# Interface edits in a nanobody designed against a helix-turn-helix protein

The target was a helix-turn-helix domain-containing protein from Bacillaceae, possibly represented by a single domain.

Target sequence: MKEVTGKQLERLRNKEGWSKSDVARKLGIKTVSTYANWEYGIRQPDHEMLVKIADLYNVSTDFLLGREVEKSNLSLAFEDGGESLTPDEEEHLEAELKKYRELKKRFMSEKNRDNS

Starting nanobody (VHH) sequence: QVQLVESGGGSVQAGGSLRLSCAASGKILRFRTLGWFRQAPGKEREGVAALNPRRGRAYYADSVKGRFTVSLDNAKNTVYLQMNSLKPEDTALYYCAAGHRGPGFSLFEDDYDYWGQGTQVTVSA

Structure prediction before any mutation:
């Protein structure tokens, strides 16, 4: 569990091209070693810091913790660390995704049929 | 390209309140970070408040925590800064800023691509 969070932190930092010092500065952490100990799995960020890290990288806290929440496909698309989608928000996004997929499917089907 | 226009600045006595507004020409949900900065005479511009517009949580400089609140109105495409319990040291030119790339929030101006012209806030003793 601690090791997974540390690996996720390192991956996210490397993806952005940031040093450990850069991330510590962006999070408002005075000592780089505090952040480094999280990456090494020696310590864990507290709840408030975990949410801040999720907001920094635009990922879910579940992703940082190495957890995946089994929900509708639309729930997996959002990275709102402190807020769950309401039922009407989920329904709306599912409808929009369904419409997009149907349009894409019809385009591919019509392209094959109307090859003229 | 993107235009940001601040309003709501003015003069107020210490202990008073002001609400700044920042109207954006582009959709604010497209940005990674939205922020408020300020520059007092003879000082460097400093971050005051920032948020990831898709997540809604705001982060503040220590000097304004508990007194300032940033919020957004997606329907009006506007970002607000509610400033309460104002002090003379809050006197500054206040800027709205938006970052398209980079971190999900930032109090550092290097992470911002678009800037408003600024609105003056003056707090008298």
């Amino acid at each position: 569990m601690k090791e997974v969070t540390g690996k996720q932190l390192e991956r996210l930092r490397n993806k952005e091209g940031w040093s450990k010092s850069d991330v510590a500065r962006k999070l408002g952490i005075k000592t780089v070693s505090t952040y480094a100990n999280w990456e090494y799995g020696i310590r864990q960020p507290d709840h408030e810091m975990l949410v801040k890290i999720a907001d920094l990288y635009n990922v879910s806290t579940d992703f940082l913790l190495g957890r995946e929440v089994e929900k509708s496909n639309l729930s997996l698309a959002f990275e709102d660390g402190g807020e769950s989608l309401t039922p009407d928000e989920e329904e709306h996004l599912e409808a929009e995704l369904k419409k997009y997929r149907e349009l894409k499917k019809r385009f591919m089907s019509e392209k094959n049929r109307d090859n003229s | 390209q993107v235009q940001l226009v601040e309003s709501g600045g003015g003069s107020v006595q210490a202990g008073g309140s002001l609400r700044l507004s920042c109207a954006a020409s582009g959709k604010i949900l497209r940005f990674r970070t939205l922020g408020w900065f300020r520059q007092a005479p003879g000082k460097e511009r400093e971050g005051v408040a920032a948020l990831n517009p898709r997540r809604g949580r705001a982060y503040y400089a220590d000097s304004v925590k508990g007194r300032f609140t940033v919020s957004l109105d997606n329907a009006k495409n506007t970002v607000y800064l509610q400033m309460n319990s104002l002090k003379p040291e809050d006197t500054a030119l206040y800027y709205c800023a938006a970052g398209h790339r980079g971190p999900g929030f930032s109090l550092f101006e290097d992470d911002y691509d678009y800037w408003g012209q600024g609105t003056q806030v003056t707090v008298s003793a």

The site comprised target helix residues, including R25, K26, V51, K52, D55 and L56, and loop residues such as W18, N58 and V59. The nanobody met it through two of its complementarity-determining regions, CDR2 and CDR3. Numbering is sequential along each chain and follows no antibody scheme.

All structures and binding effects described here were predicted by a model, and none was measured. A script chose the edits, and each variant was made from and compared with the best design so far, termed the incumbent. Edited residues always belong to the binder.

(1) R54S+P103K+D111R altered both loops. R54 in CDR2 had grazed target N58, while in CDR3, P103 had rested against target W18 and L56, and D111 had formed a salt bridge with target K26. The edits were predicted to be strongly detrimental. The variant could not be placed reliably, leaving its contacts unknown. Positive charges beside a hydrophobic patch and opposite a lysine were plausible causes, although neither was isolated.

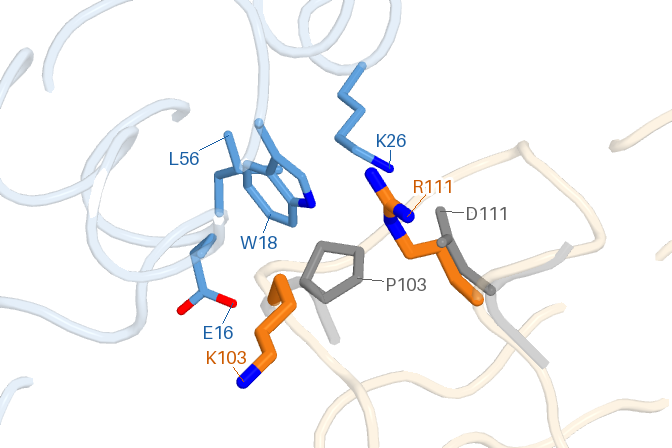
P103K and D111R are overlaid on the earlier pose near target W18, K26 and L56, with old side chains in gray, new ones in orange and target residues in blue. Only one of the repeated predictions is pictured each time, with dashes for its possible hydrogen bonds; a bond that most other predictions lack is treated as absent in the text.

(2) R54L alone replaced the CDR2 arginine that lay in marginal contact with target N58. Predicted recognition of the target was poorer, and no dependable pose emerged. So light a contact did not readily explain the loss, though the arginine's charge may have helped in this background.

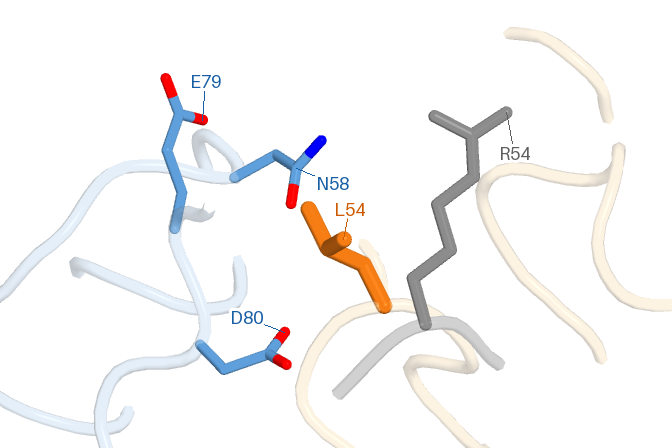
R54L is overlaid on the earlier pose beside target N58, E79 and D80.

(3) P103T+F108I changed the CDR3 proline lying against target W18 and L56 and the phenylalanine lying against target R25. The pair was modelled as sharply affinity-reducing, and the binding geometry was uncertain. Threonine may have loosened a loop that proline held rigid, and isoleucine lacked the flat aromatic face that suits an arginine neighbour.

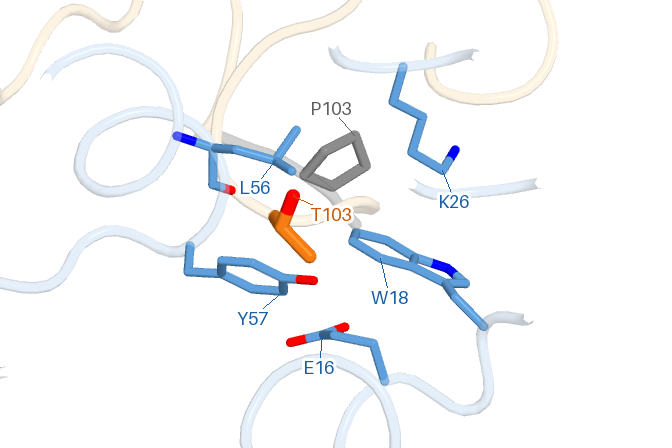
P103T is shown on the earlier pose with target W18, K26 and L56.

(4) R55E+F105A involved the centre of the site. Binder R55 had touched target A54, formed a salt bridge with target D55 and hydrogen-bonded to the target V59 backbone. Binder F105 had covered target K52, D55 and L56. The computed effect was severely detrimental, with no trustworthy placement. Glutamate could have repelled target D55, while alanine would have left most of the ring's space empty.

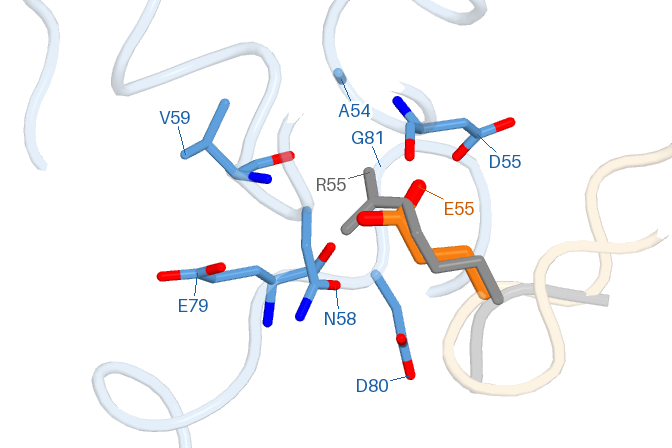
R55E is superimposed on the earlier pose near target A54, D55, N58 and V59.

(5) N52S+R55N shortened two CDR2 side chains. N52 had donated a hydrogen bond to the backbone of target D55, and R55 had linked the same aspartate's side chain to the target V59 backbone. Recognition was predicted to be much poorer, and the model did not settle on a complex. Both replacements were polar, but they may have lacked the necessary reach and, at position 55, the charge.

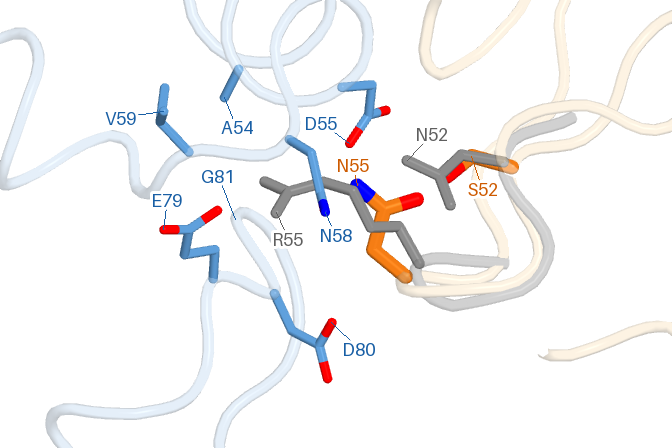
R55N and N52S are shown on the earlier pose with target D55, N58 and V59.

(6) N52L+R57F+D111N changed the asparagine bonded to the target D55 backbone, the CDR2 arginine that touched target V51 and paired with target D55, and the aspartate paired with target K26. The combination greatly reduced predicted affinity. No reliable contacts could be read, but the new side chains were chemically unable to reproduce that hydrogen bond or those salt bridges, which probably contributed.

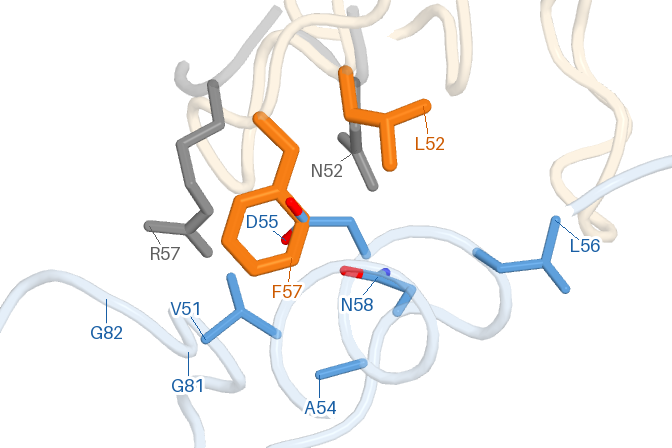
R57F and N52L are overlaid on the earlier pose near target V51, D55 and N58.

(7) G104I added a branched side chain to the CDR3 glycine whose backbone had hydrogen-bonded to that of target L56. This single edit was predicted to be highly detrimental and left the pose unresolved. Glycine permits close backbone approach and unusual turns, and isoleucine probably obstructed one or both.

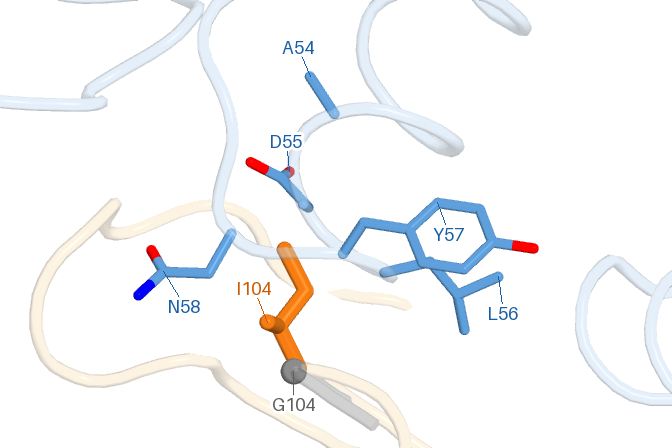
G104I is superimposed on the earlier pose beside target D55, L56 and Y57.

(8) N52D+R57I replaced the asparagine directed at the target D55 backbone and the arginine contacting target V51 and D55. Modelled recognition was far poorer, and no credible arrangement was found. Adding an acid and removing a base probably made CDR2 less complementary to target D55. An ionized aspartate also cannot donate the hydrogen bond that asparagine had supplied.

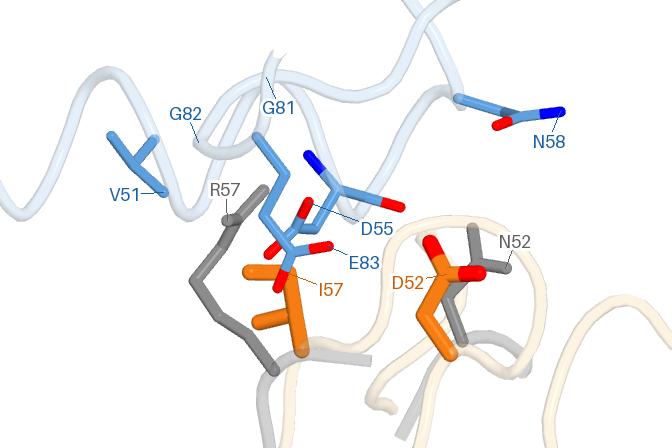
R57I and N52D are shown on the earlier pose with target V51, D55 and N58.

(9) R32Y+G99N+G104A spanned CDR1 and CDR3. R32 had brushed target L56, Y57 and N58, G99 had made no persistent contact, and G104 had bonded to the target L56 backbone. The set was computed to be strongly affinity-reducing, with an undetermined pose. Together with variant 7, this suggested that even a methyl group might be too much at position 104, although the other edits could also have been responsible.

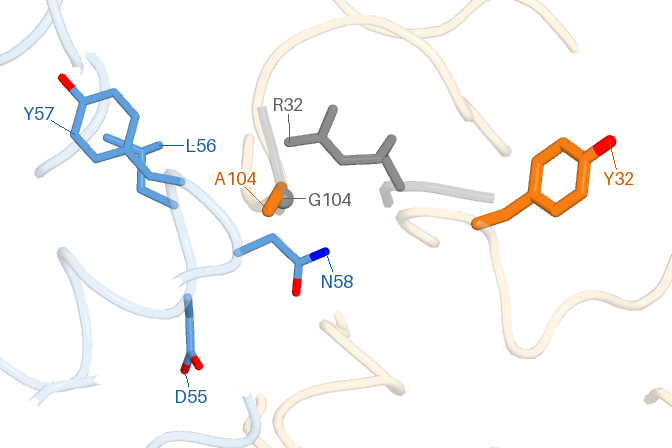
G104A and R32Y are overlaid on the earlier pose near target L56, Y57 and N58.

(10) I28T+H100S placed small hydroxyl-bearing residues in CDR1 and CDR3, at positions that had not consistently touched the target. The predicted effect was strongly beneficial, and the variant replaced the starting design as the incumbent. Neither new residue made a steady contact. Elsewhere, binder D110 gained a salt bridge with target R25 and binder R57 settled against target D55, while binder R55 lost its packing with target A54. The edits may have acted indirectly through loop shape, and their shares could not be separated.

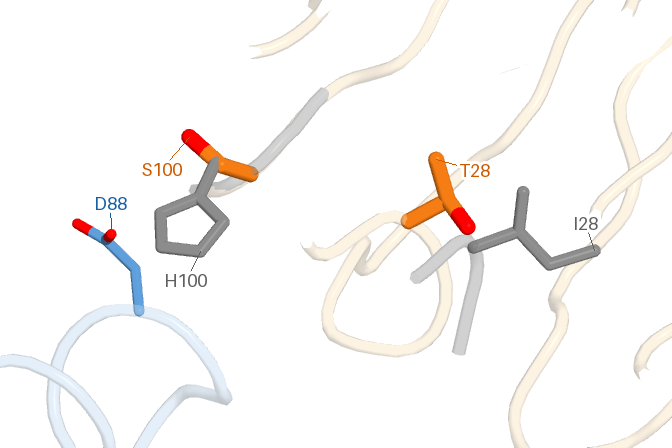
H100S and I28T are shown with target D88, the old binder being overlaid on the new pose.

(11) K27H+R57Y+Y59E changed CDR1 and CDR2. In the incumbent, K27 had touched target E91, R57 had contacted target V51 and paired with target D55, and Y59 had lain against target K52 and D55, hydrogen-bonding to the latter. Predicted recognition was much poorer, and the new contacts could not be established. As in variant 8, the loss of a base and arrival of an acid near target D55 offered a likely explanation.

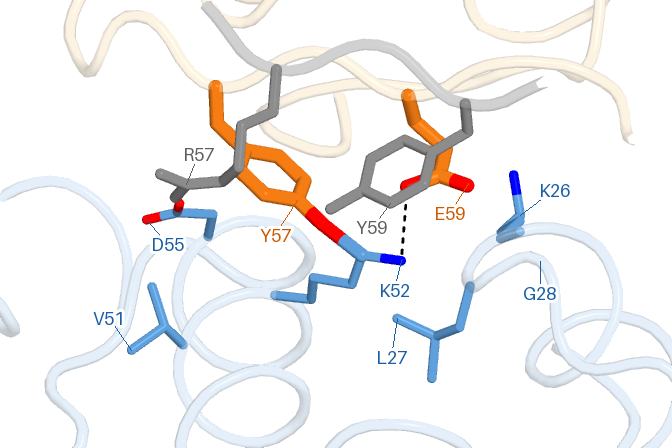
Y59E and R57Y are shown with target V51, K52 and D55.

(12) K27R+R30L+G104L altered the CDR1 lysine against target E91, the CDR1 arginine salt-bridged to target E94, and the glycine bonded to target L56. Expected affinity fell steeply, and the nanobody had no well-defined placement. Loss of the salt bridge may have mattered, but the result also fitted the earlier indications that position 104 had no room for a side chain.

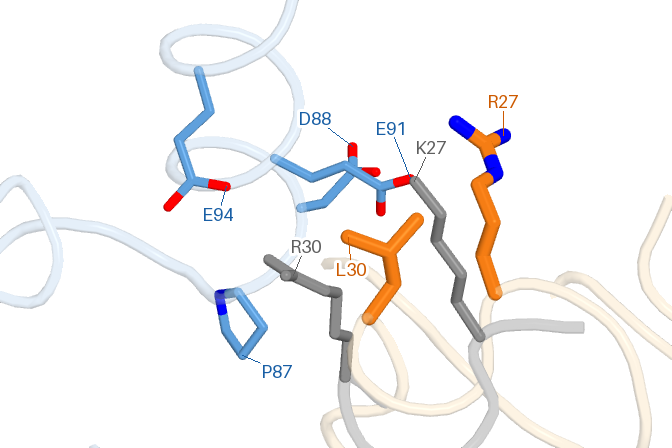
R30L and K27R are superimposed on the earlier pose near target E91 and E94.

(13) G99A added a methyl group near the start of CDR3, where glycine had made no lasting target contact. The edit was predicted to be beneficial and was carried forward. Alanine made no steady contact either, so the interface did not explain the gain. It may have stabilized the base of the loop. The asparagine tried here in variant 9 had come with other edits and allowed no clean comparison.

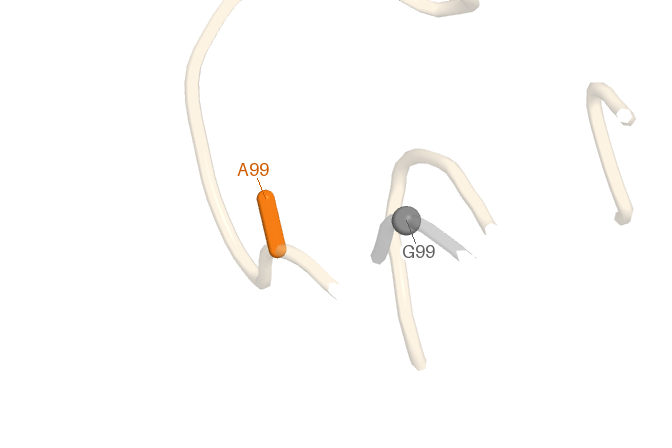
G99A is shown with no target residue close enough to be drawn.

(14) R54L+D110E+D113S changed CDR2 and CDR3. In the incumbent, R54 had contacted target N58 and formed a salt bridge with target E90, D110 had paired with target R25, and D113 had lacked a stable target partner. Predicted recognition was better, and the variant became the incumbent. L54 stayed against target N58 without the salt bridge, E110 kept the pairing with target R25, and S113 made no steady contact. Because R54L alone had fared worse in variant 2, either its effect depended on the background or the accompanying edits outweighed it, perhaps through the longer reach of glutamate.

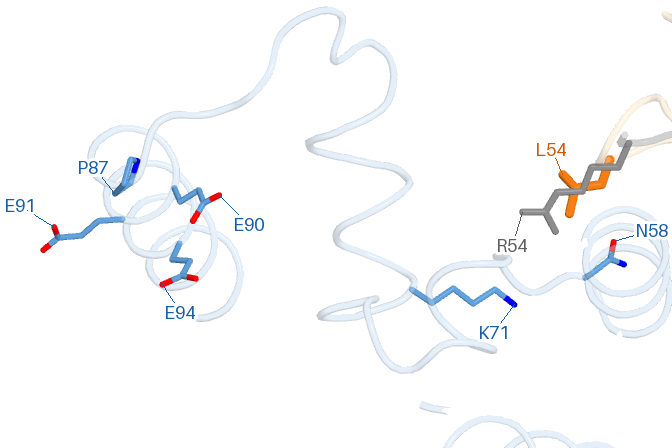
R54L is shown with target N58, E90 and E91.

(15) R57T+F105Y replaced the arginine that touched target V51 and paired with target D55, and added a hydroxyl to the ring covering target K52, D55 and L56. The pair was modelled as strongly affinity-reducing and was not retained. T57 touched and hydrogen-bonded to target D55, but the salt bridge and the target V51 contact were gone. Y105 lay against target D55 and L56 and bonded to the target K52 backbone. Binder R32 also gained a hydrogen bond to the target Y57 backbone, and binder R55 regained a salt bridge with target D55 that the incumbent lacked. These additions apparently did not repay the loss of the arginine or the possible cost of burying a hydroxyl.

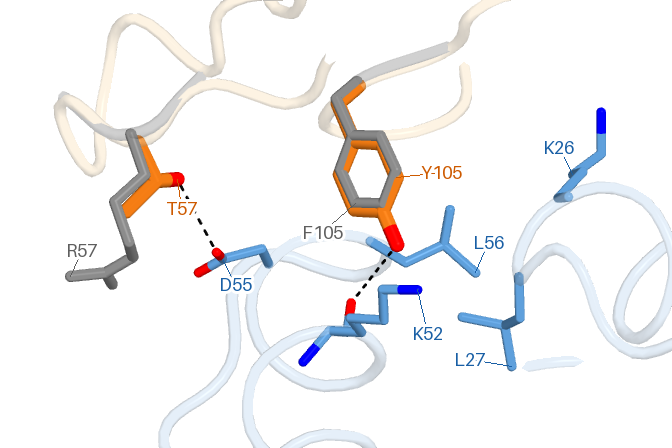
F105Y and R57T are shown with target K52, D55 and L56, the old binder being overlaid on the new pose.

The best design overall was variant 14, which carried I28T+R54L+G99A+H100S+D110E+D113S. It was predicted to bind far better than the starting nanobody, and its interface was modelled with confidence.

Final sequence: QVQLVESGGGSVQAGGSLRLSCAASGKTLRFRTLGWFRQAPGKEREGVAALNPLRGRAYYADSVKGRFTVSLDNAKNTVYLQMNSLKPEDTALYYCAAASRGPGFSLFEEDYSYWGQGTQVTVSA

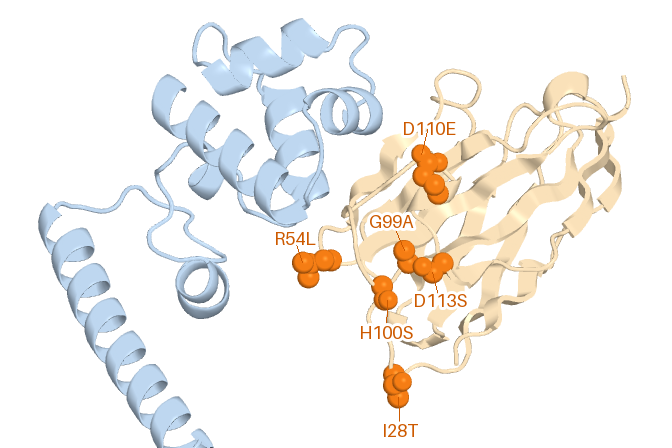
The whole final complex is shown with the target in pale blue, the binder in pale orange and side chains that differ from the start as orange spheres.

The predictions favoured a binder that surrounded target D55 with hydrogen-bond donors and positive charge, supplied by N52, R55, R57 and Y59 in CDR2. In CDR3, they favoured proline at 103 and phenylalanine at 105 against target L56, with glycine between them for the backbone hydrogen bond. An aromatic ring at binder position 108 and acids at 110 and 111 complemented target R25 and K26. Acids near target D55, shorter replacements for binder R55 or R57, positive charge facing target K26 and any side chain at binder position 104 all accompanied large predicted losses, though among these only G104I was tested alone. The predicted gains came from variants that preserved this core and placed small residues at binder positions 28, 99, 100 and 113, none of which steadily touched the target.